The surface covered by the antibody was largely helical, and it joined the end of one helix and its following loop to a long helical stretch further along the chain. Charged side chains lay interspersed with nonpolar ones across it. The surface belonged to an HTH MarR-type domain-containing protein from Bacillota, and the binder was an antibody Fv. All structures and outcomes described here were computed, so the effects on binding, however plausible, remain unmeasured predictions.

Target sequence: MHYLETGQYTYLAGEINALYHEVAVKMGISDSVQNILYVLCEKGGQCLQSEISKLTGISRQTINSAIRKLEKEEIVYLEQGKGRNTILCLTEKGKKFSAEKIMPLHEIENKIWNEWTAEEQQQYLTLTKKYRDGLKKYLEAML

Starting Fv: VH: EVQLVESGGGLVQPGGSLRLSCAASEFTFSSYWMSWVRQAPGKGLEWVSVIGFKGFTLYADSVKGRFTISRDNSKNTLYLQMNSLRAEDTGVYYCARIDYPSFGYWGQGTLVTVSS VL: DIQMTQSPSSLSASVGDRVTITCQASQDIFTSLNWYQQKPGKAPKLLIFDISNLFTGVPSRFSASGSGTDFTFTISSLQPEDIATYYCHQSYSLPWTFGQGTRLEIK

The two are predicted to dock like this:
Amino acid sequence: MHYLETGQYTYLAGEINALYHEVAVKMGISDSVQNILYVLCEKGGQCLQSEISKLTGISRQTINSAIRKLEKEEIVYLEQGKGRNTILCLTEKGKKFSAEKIMPLHEIENKIWNEWTAEEQQQYLTLTKKYRDGLKKYLEAML
Amino acid sequence: EVQLVESGGGLVQPGGSLRLSCAASEFTFSSYWMSWVRQAPGKGLEWVSVIGFKGFTLYADSVKGRFTISRDNSKNTLYLQMNSLRAEDTGVYYCARIDYPSFGYWGQGTLVTVSS
Amino acid sequence: DIQMTQSPSSLSASVGDRVTITCQASQDIFTSLNWYQQKPGKAPKLLIFDISNLFTGVPSRFSASGSGTDFTFTISSLQPEDIATYYCHQSYSLPWTFGQGTRLEIK
């Protein structure tokens, strides 16, 4: 058992999360708002509300609280989607706000990614997916 | 080296349309926010529009509703569809790559002239 | 919208002179101020970003400083190839806006 190697991964993951939190603090937004705006920018300004919790890994309750705040600030609005789906949309004010908060984060991430070879990029994605699938498998086995 | 080459400028009557293109090369086009910036003859620089990786777009108020920025990442090409053109739209249109917090690389521009 | 005002509008100086251009923002833009050079008939080139950081390949005779609303751009020893119009640019808030430009000529 390589417990020391497992602990190194856990500490690195925690350090990465802390760095993203520091970016959110510098931008004057919560972690939840940062993640919601990131998804909305990636989706061209709107996204199914049900997908936001799935894509961010943040609870529905926390997402709903952050959406209420963003609605009150006139940054987002809700539209009825097809069927029972609700679509979270950026207002024009929200588009400006999101660009200002997310463009610098995108620049940082792209600099990091573009310094890697295509092989490193693919290997990082493959191993990260493998770890996710292992967690899912053994979590399901507990139930 | 980063290269941006604009095309599609020309002479057009008021109310007309033009489509500008910007061919990008020597960098990973799909990784950058891109912008159009214009310059009226003998005047300063004015931001026109910006587009994110996946089509997130913003426009200056002076062009909103008339201009559409778009991109085709498979062709490494940025576009500006300009409709309902006015005399005040006359100028050189530059394609620019955003290297946050600024416009790091610029094309040579394409001239748009809107006159009767 | 944030208005950017440059001073002077035009300037003549001799080779070897120290040249200073100022830029004032209509509100606090903190550190979000950039400088561009545009030679006649050419596209702008980024010189300096976030107040004082030289962009790739920019000669060390170019420098800048400031904060808040008041910013200064300096050429320490003017060279013949520095004939251009210089623009400040705020990147704090959209729409991003430019100063009206300062045209620099050699005596």
């Amino acid at each position: 058992m390589h417990y020391l190697e497992t602990g190194q991964y856990t500490y690195l993951a925690g350090e990465i999360n802390a760095l993203y939190h520091e970016v959110a603090v510098k931008m004057g937004i919560s972690d939840s708002v940062q993640n919601i705006l990131y998804v909305l920018c990636e989706k061209g300004g709107q996204c199914l509300q049900s997908e936001i919790s799935k894509l961010t890994g943040i609870s529905r309750q926390t997402i709903n609280s952050a959406i209420r705040k963003l609605e009150k600030e006139e940054i987002v609005y809700l539209e009825q989607g097809k069927g029972r789906n609700t679509i979270l949309c950026l207002t024009e004010k929200g588009k400006k706000f999101s660009a200002e908060k997310i463009m610098p984060l995108h620049e940082i991430e792209n600099k990091i990614w573009n310094e890697w070879t295509a092989e490193e990029q693919q290997q990082y994605l493959t191993l990260t997916k493998k770890y996710r699938d292992g967690l899912k498998k053994y979590l399901e086995a507990m139930l | 080296e980063v290269q941006l080459v604009e095309s599609g400028g020309g002479l057009v009557q008021p109310g007309g349309s033009l489509r500008l293109s910007c061919a990008a090369s020597e960098f990973t086009f799909s990784s950058y926010w891109m912008s159009w910036v214009r310059q009226a003859p003998g005047k300063g620089l004015e931001w026109v529009s910006v587009i994110g990786f996946k089509g997130f777009t913003l426009y200056a108020d002076s062009v909103k509703g008339r201009f559409t920025i778009s991109r085709d990442n498979s062709k490494n090409t940025l576009y500006l569809q300009m409709n309902s053109l006015r005399a005040e739209d006359t100028g050189v249109y530059y394609c620019a790559r955003i290297d946050y917090p600024s416009f790091g690389y610029w094309g040579q521009g394409t001239l748009v002239t809107v006159s009767s | 919208d944030i208005q950017m005002t440059q001073s002077p509008s035009s300037l003549s100086a001799s080779v070897g002179d120290r040249v200073t251009i100022t830029c004032q923002a209509s509100q606090d833009i903190f550190t979000s101020l950039n400088w561009y050079q545009q030679k006649p008939g050419k596209a702008p080139k980024l010189l300096i970003f976030d107040i004082s950081n030289l962009f790739t390949g920019v000669p060390s005779r170019f420098s800048a400083s400031g904060s808040g609303t008041d910013f200064t751009f300096t050429i320490s020893s003017l060279q013949p190839e520095d004939i251009a119009t210089y623009y400040c640019h705020q990147s704090y808030s959209l729409p991003w806006t430019f100063g009206q430009g300062t045209r620099l000529e050699i005596k």

Antibody residues are marked VH or VL and numbered sequentially along each chain, without an antibody numbering scheme; unmarked residues belong to the target. In the starting model, CDR-H2 lay against C41, E42, G44, L90, K95 and K96. VH W33 rested on A99, M103 and H106, CDR-H3 covered M103, P104 and E107, and CDR-L3 met K96, E100 and M103. Each mutant was made from, and compared with, the best design up to that point, called the template.

The first mutant combined VH F56->Q with VL L94->E. The phenylalanine had rested against C41, G44, L90, K95 and A99, while the leucine's backbone had hydrogen-bonded to K96 and E100. The mutant underperformed the template by a wide margin in silico and yielded no reliable docked structure. Glutamine may have been too polar for its patch, and glutamate may have been repelled by E100, but the two effects could not be separated.

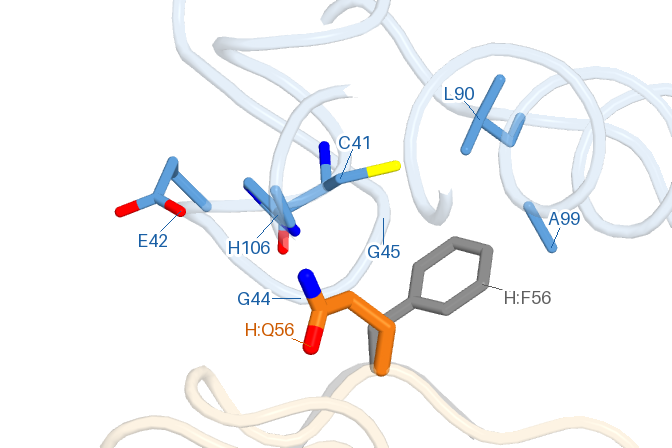
VH F56->Q, with the mutant laid onto the earlier design's pose near C41, G44, L90 and A99; in the close-ups the old side chain is gray, the new one orange and the target's residues blue. Each close-up shows one of several predicted models, with close polar atoms joined by dashes; only those that persist from model to model count as bonds in the text.

VH L58->W was then paired with VL W96->Y. The leucine had lain along K95 and K96, and the tryptophan against M103. In silico, this pair fell far short of the template, and the Fv could not be placed with confidence. A bulky indole might have crowded the lysines, or the smaller tyrosine might have left the methionine poorly covered.

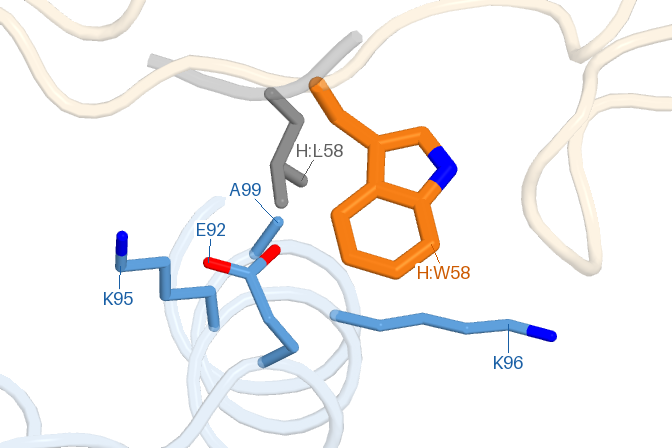
VH L58->W beside target residues E92, K95, K96 and A99.

VH Y100->G removed a CDR-H3 ring that had spanned M103, P104 and E107. The mutant underperformed in silico. Glycine made a backbone hydrogen bond to E107 but offered nothing in place of the packing. The loss of nonpolar contact, perhaps together with a floppier loop, probably outweighed that bond.

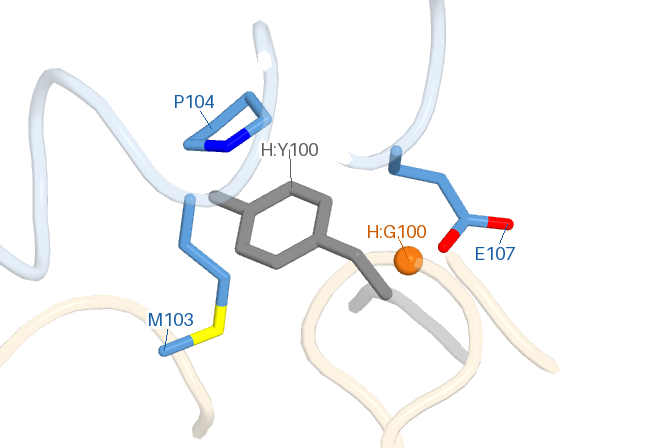
VH Y100->G with target residues M103, P104 and E107.

The next mutant carried VH S31->N and VL L94->F. Both original residues had bonded through their backbones, the serine to N110 and the leucine to K96 and E100. Together the mutations outperformed the template in silico, and both were carried forward. VH N31 kept the bond to N110. VL F94 kept the one to E100 and also laid its side chain against K96, A99, E100 and M103. Covering the methionine and the hydrocarbon stems of charged residues was a plausible source of the gain, although neither mutation was tested alone.

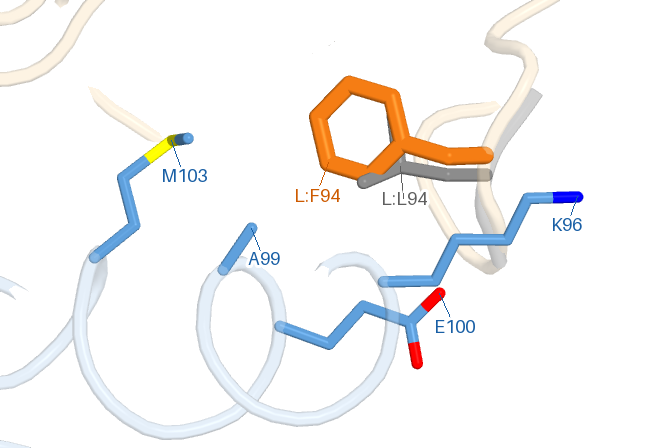
VL L94->F with target residues K96, A99, E100 and M103.

VH F56->I and VH T57->S altered neighboring positions in CDR-H2. On this template the phenylalanine touched C41, G44, L90, K95, S98 and A99, whereas the threonine only grazed K95. This mutant outperformed its parent in silico and became the template. The isoleucine settled against C41, G44, G45 and K95, and the serine remained peripheral. VL S93 and the backbone of VL F94 gained hydrogen bonds to K96, while VH K64 lost its salt bridge with E92 and VL F94 left A99. A compact nonpolar side chain may have let the Fv sit more snugly, but a contribution from the serine could not be excluded.

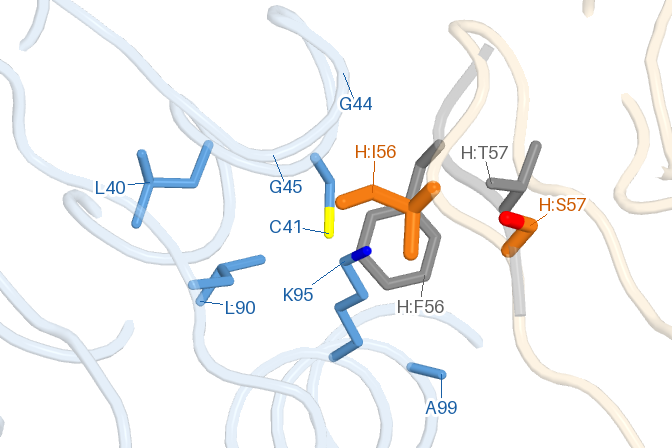
VH F56->I and VH T57->S near target residues C41, G44, G45, L90 and K95.

VH L58->Y replaced only the leucine lying along K95 and K96. The result was severe underperformance in silico, with no dependable model of the complex. Like the earlier tryptophan result, this suggested that the site had little room for a rigid aromatic ring. Leucine probably fitted well against the lysines' methylene groups.

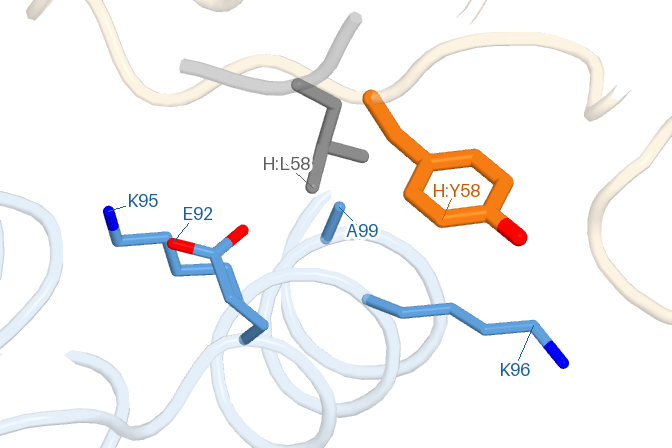
VH L58->Y beside target residues E92, K95, K96 and A99.

VH I56->T put a hydroxyl-bearing residue where isoleucine had touched C41, G44, G45 and K95. In silico, the mutant greatly underperformed the template. Threonine kept contact with K95 but no longer reached the cysteine or the glycines. Both side chains branch at the beta carbon, so branching was evidently not enough, and either the shorter reach or the added polarity could have been responsible.

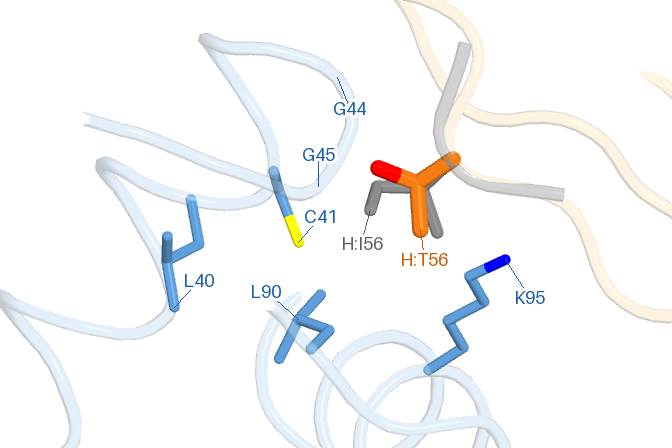
VH I56->T with target residues C41, G44, G45 and K95.

VL W96->Y was next examined by itself, again replacing the indole that lay on M103. It underperformed in silico. The tyrosine only brushed the methionine, suggesting that the larger ring system was needed to reach it. The setback was milder than that of the earlier double mutant, which pointed to VH L58->W as an added burden there, although the templates differed.

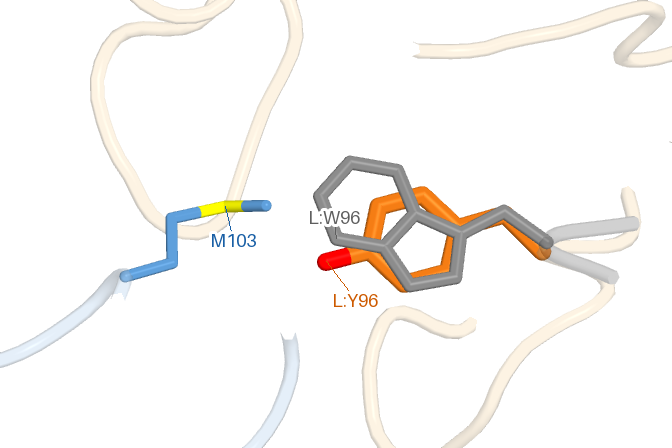
VL W96->Y next to target residue M103.

VH N31->D was combined with VH I56->Y. The asparagine had made a backbone bond to N110, and the isoleucine had sat against C41, G44, G45 and K95. The mutant trailed far behind the template in silico. Aspartate preserved the bond to N110. Tyrosine left C41 and G45, touched G44, L90, K95 and A99, and hydrogen-bonded to the backbone of K95 and A99. These contacts did not readily explain the loss. Burying a hydroxyl may have been costly, or the new negative charge may have been unwelcome on a helix that also bore E107.

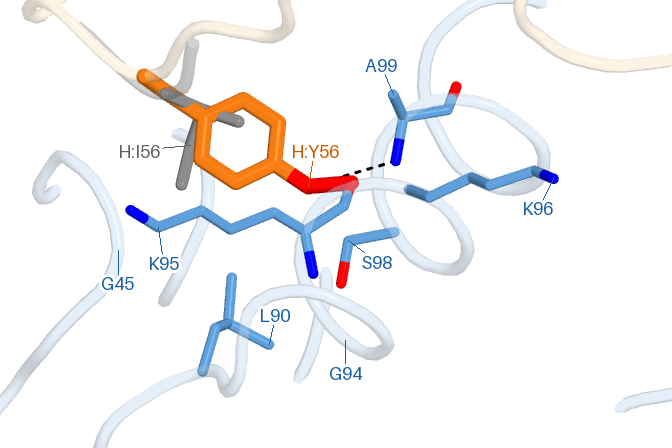
VH I56->Y with target residues G45, L90, K95 and A99.

VL F94->N exchanged the ring covering K96, E100 and M103 for a small amide. This mutant underperformed heavily in silico. The backbone bonds to K96 and E100 survived, but the packing shrank to K96 alone, and VL S93 lost its bond to that lysine. The comparison implied that the position's value came largely from its nonpolar side chain, and that backbone bonds alone could not sustain it.

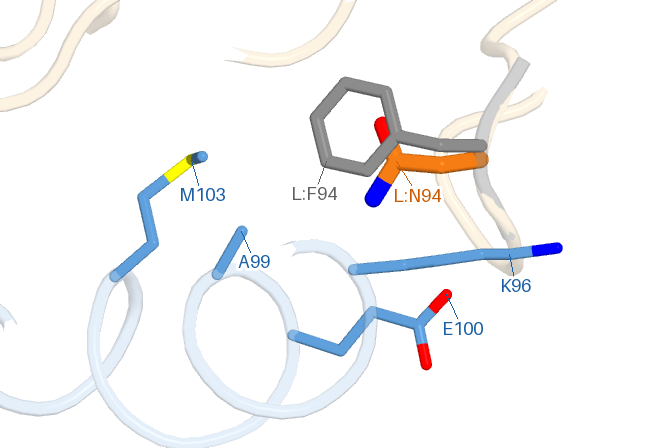
VL F94->N with target residues K96, A99, E100 and M103.

VH I56->V trimmed a carbon from the side chain facing C41, G44, G45 and K95. The mutant performed about on a par with the template in silico, and isoleucine was retained. Valine touched G44, L90 and K95. Since valine and threonine are nearly identical in shape, their very different outcomes suggested that polarity, more than size, had been threonine's problem.

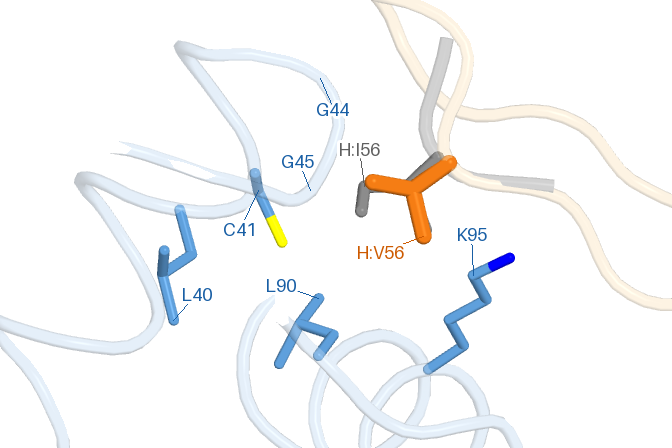
VH I56->V with target residues C41, G44, G45, L90 and K95.

VH L58->D placed a carboxylate where leucine had lain against K95 and K96. It underperformed drastically in silico, and no trustworthy binding arrangement emerged. Opposite charges nearby were no guarantee of a useful salt bridge. Aspartate is short and costly to strip of water, and it probably could not replace the nonpolar contact along the lysine stems.

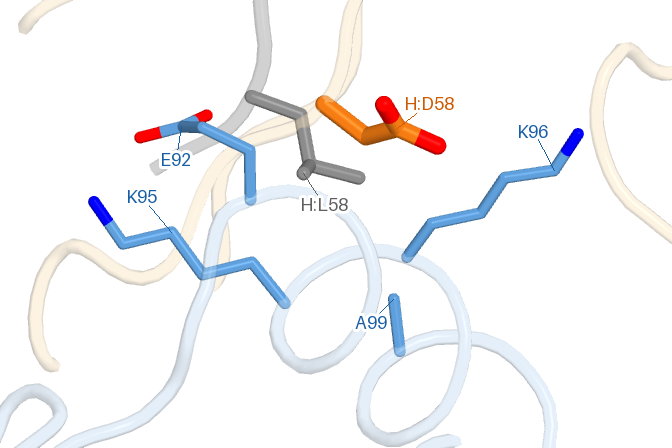
VH L58->D beside target residues E92, K95, K96 and A99.

VH F53->R changed a CDR-H2 residue whose ring had rested on H106. The mutant outperformed the template in silico and took its place. Arginine still lay against H106, but it also hydrogen-bonded to that histidine and formed a salt bridge with E42. Elsewhere, VH Y32 came to rest on N110 and VH I56 reached L90. The long side chain and flat guanidinium group probably succeeded by adding polar partners while preserving the existing packing.

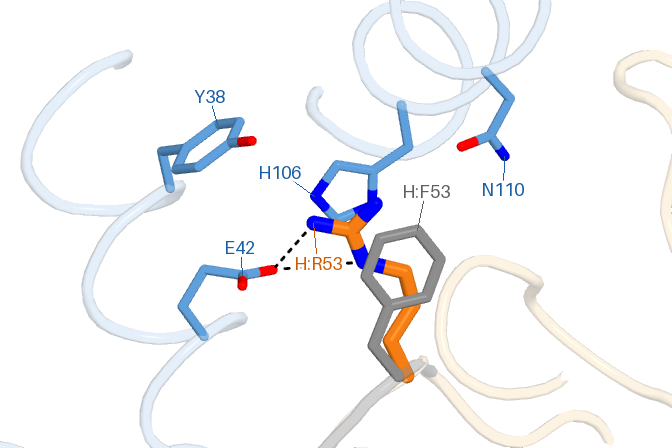
VH F53->R with target residues Y38, E42, H106 and N110.

VH Y100->D replaced the tyrosine that covered M103, P104 and E107 and by now also bonded to E107 through its backbone. In silico, the template outperformed this mutant. Aspartate gave up those contacts for a salt bridge with K111, while VH P101 moved against P104 and E107, and VL F94 regained A99. As with glycine, the new interactions apparently did not repay the loss of the ring. A further acid beside VH D99, already close to E107, may also have added repulsion.

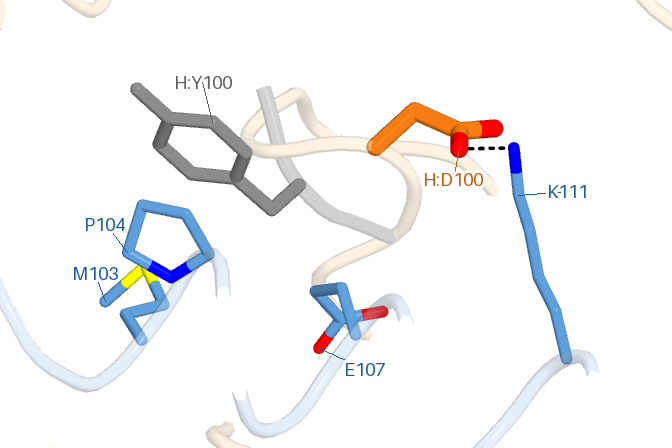
VH Y100->D with target residues M103, P104, E107 and K111.

VH N31->T was paired with VH L58->V, altering the residue whose backbone bonded to N110 and the leucine along K95 and K96. The combination underperformed in silico. Threonine kept the backbone bond and added a side-chain bond to N110, but valine reached only K96. VH Y100 slipped off M103 and VL S93 lost its bond to K96, although VH V50 gained contact with M103 and VL F94 with A99. The shortened side chain at VH 58 was the likelier cause, but the pairing left this unproven.

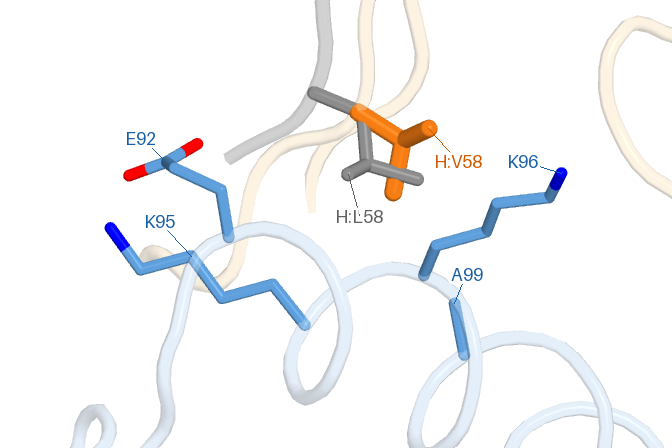
VH L58->V beside target residues E92, K95, K96 and A99.

The best design overall was the template carrying VH S31->N, F53->R, F56->I and T57->S together with VL L94->F. It far outperformed the starting Fv in silico, and its interface was predicted with confidence.

Final Fv: VH: EVQLVESGGGLVQPGGSLRLSCAASEFTFSNYWMSWVRQAPGKGLEWVSVIGRKGISLYADSVKGRFTISRDNSKNTLYLQMNSLRAEDTGVYYCARIDYPSFGYWGQGTLVTVSS VL: DIQMTQSPSSLSASVGDRVTITCQASQDIFTSLNWYQQKPGKAPKLLIFDISNLFTGVPSRFSASGSGTDFTFTISSLQPEDIATYYCHQSYSFPWTFGQGTRLEIK

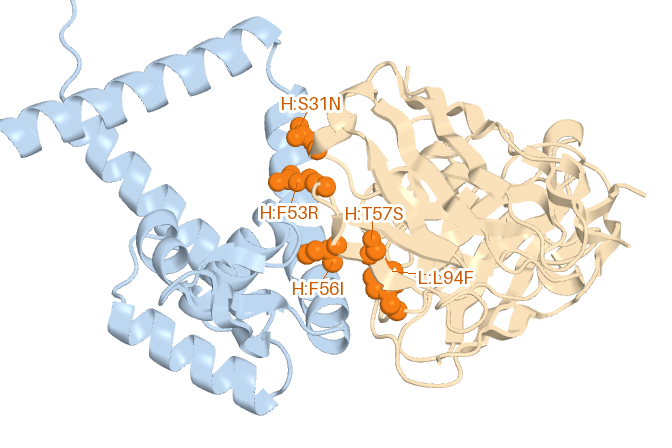
The whole final complex, with the target in pale blue, the Fv in pale orange and the side chains that differ from the start as orange spheres.

The predictions favored a binder that surrounded M103 with large nonpolar or aromatic side chains. VL F94, VL W96 and VH Y100 each did better than the smaller or more polar replacements tried, and VH W33 and VH I98, which were never varied, completed the cluster. The patch formed by C41, the glycine loop, L90 and K95 suited a compact aliphatic residue, isoleucine or valine, at VH 56. The stems of K95 and K96 were best served by leucine at VH 58. Charge was favored at VH 53, where arginine could pair with E42 while still lying on H106. Hydrogen bonds from VH 31 to N110 and from CDR-L3 to K96 and E100 supported these contacts.

The changes to avoid, by the same predictions, were polar side chains at VH 56 or VL 94, aromatic or acidic ones at VH 58, and any loss of ring surface over M103. On this target, a new hydrogen bond or salt bridge was associated with better predicted binding only when the nonpolar packing around it was largely preserved.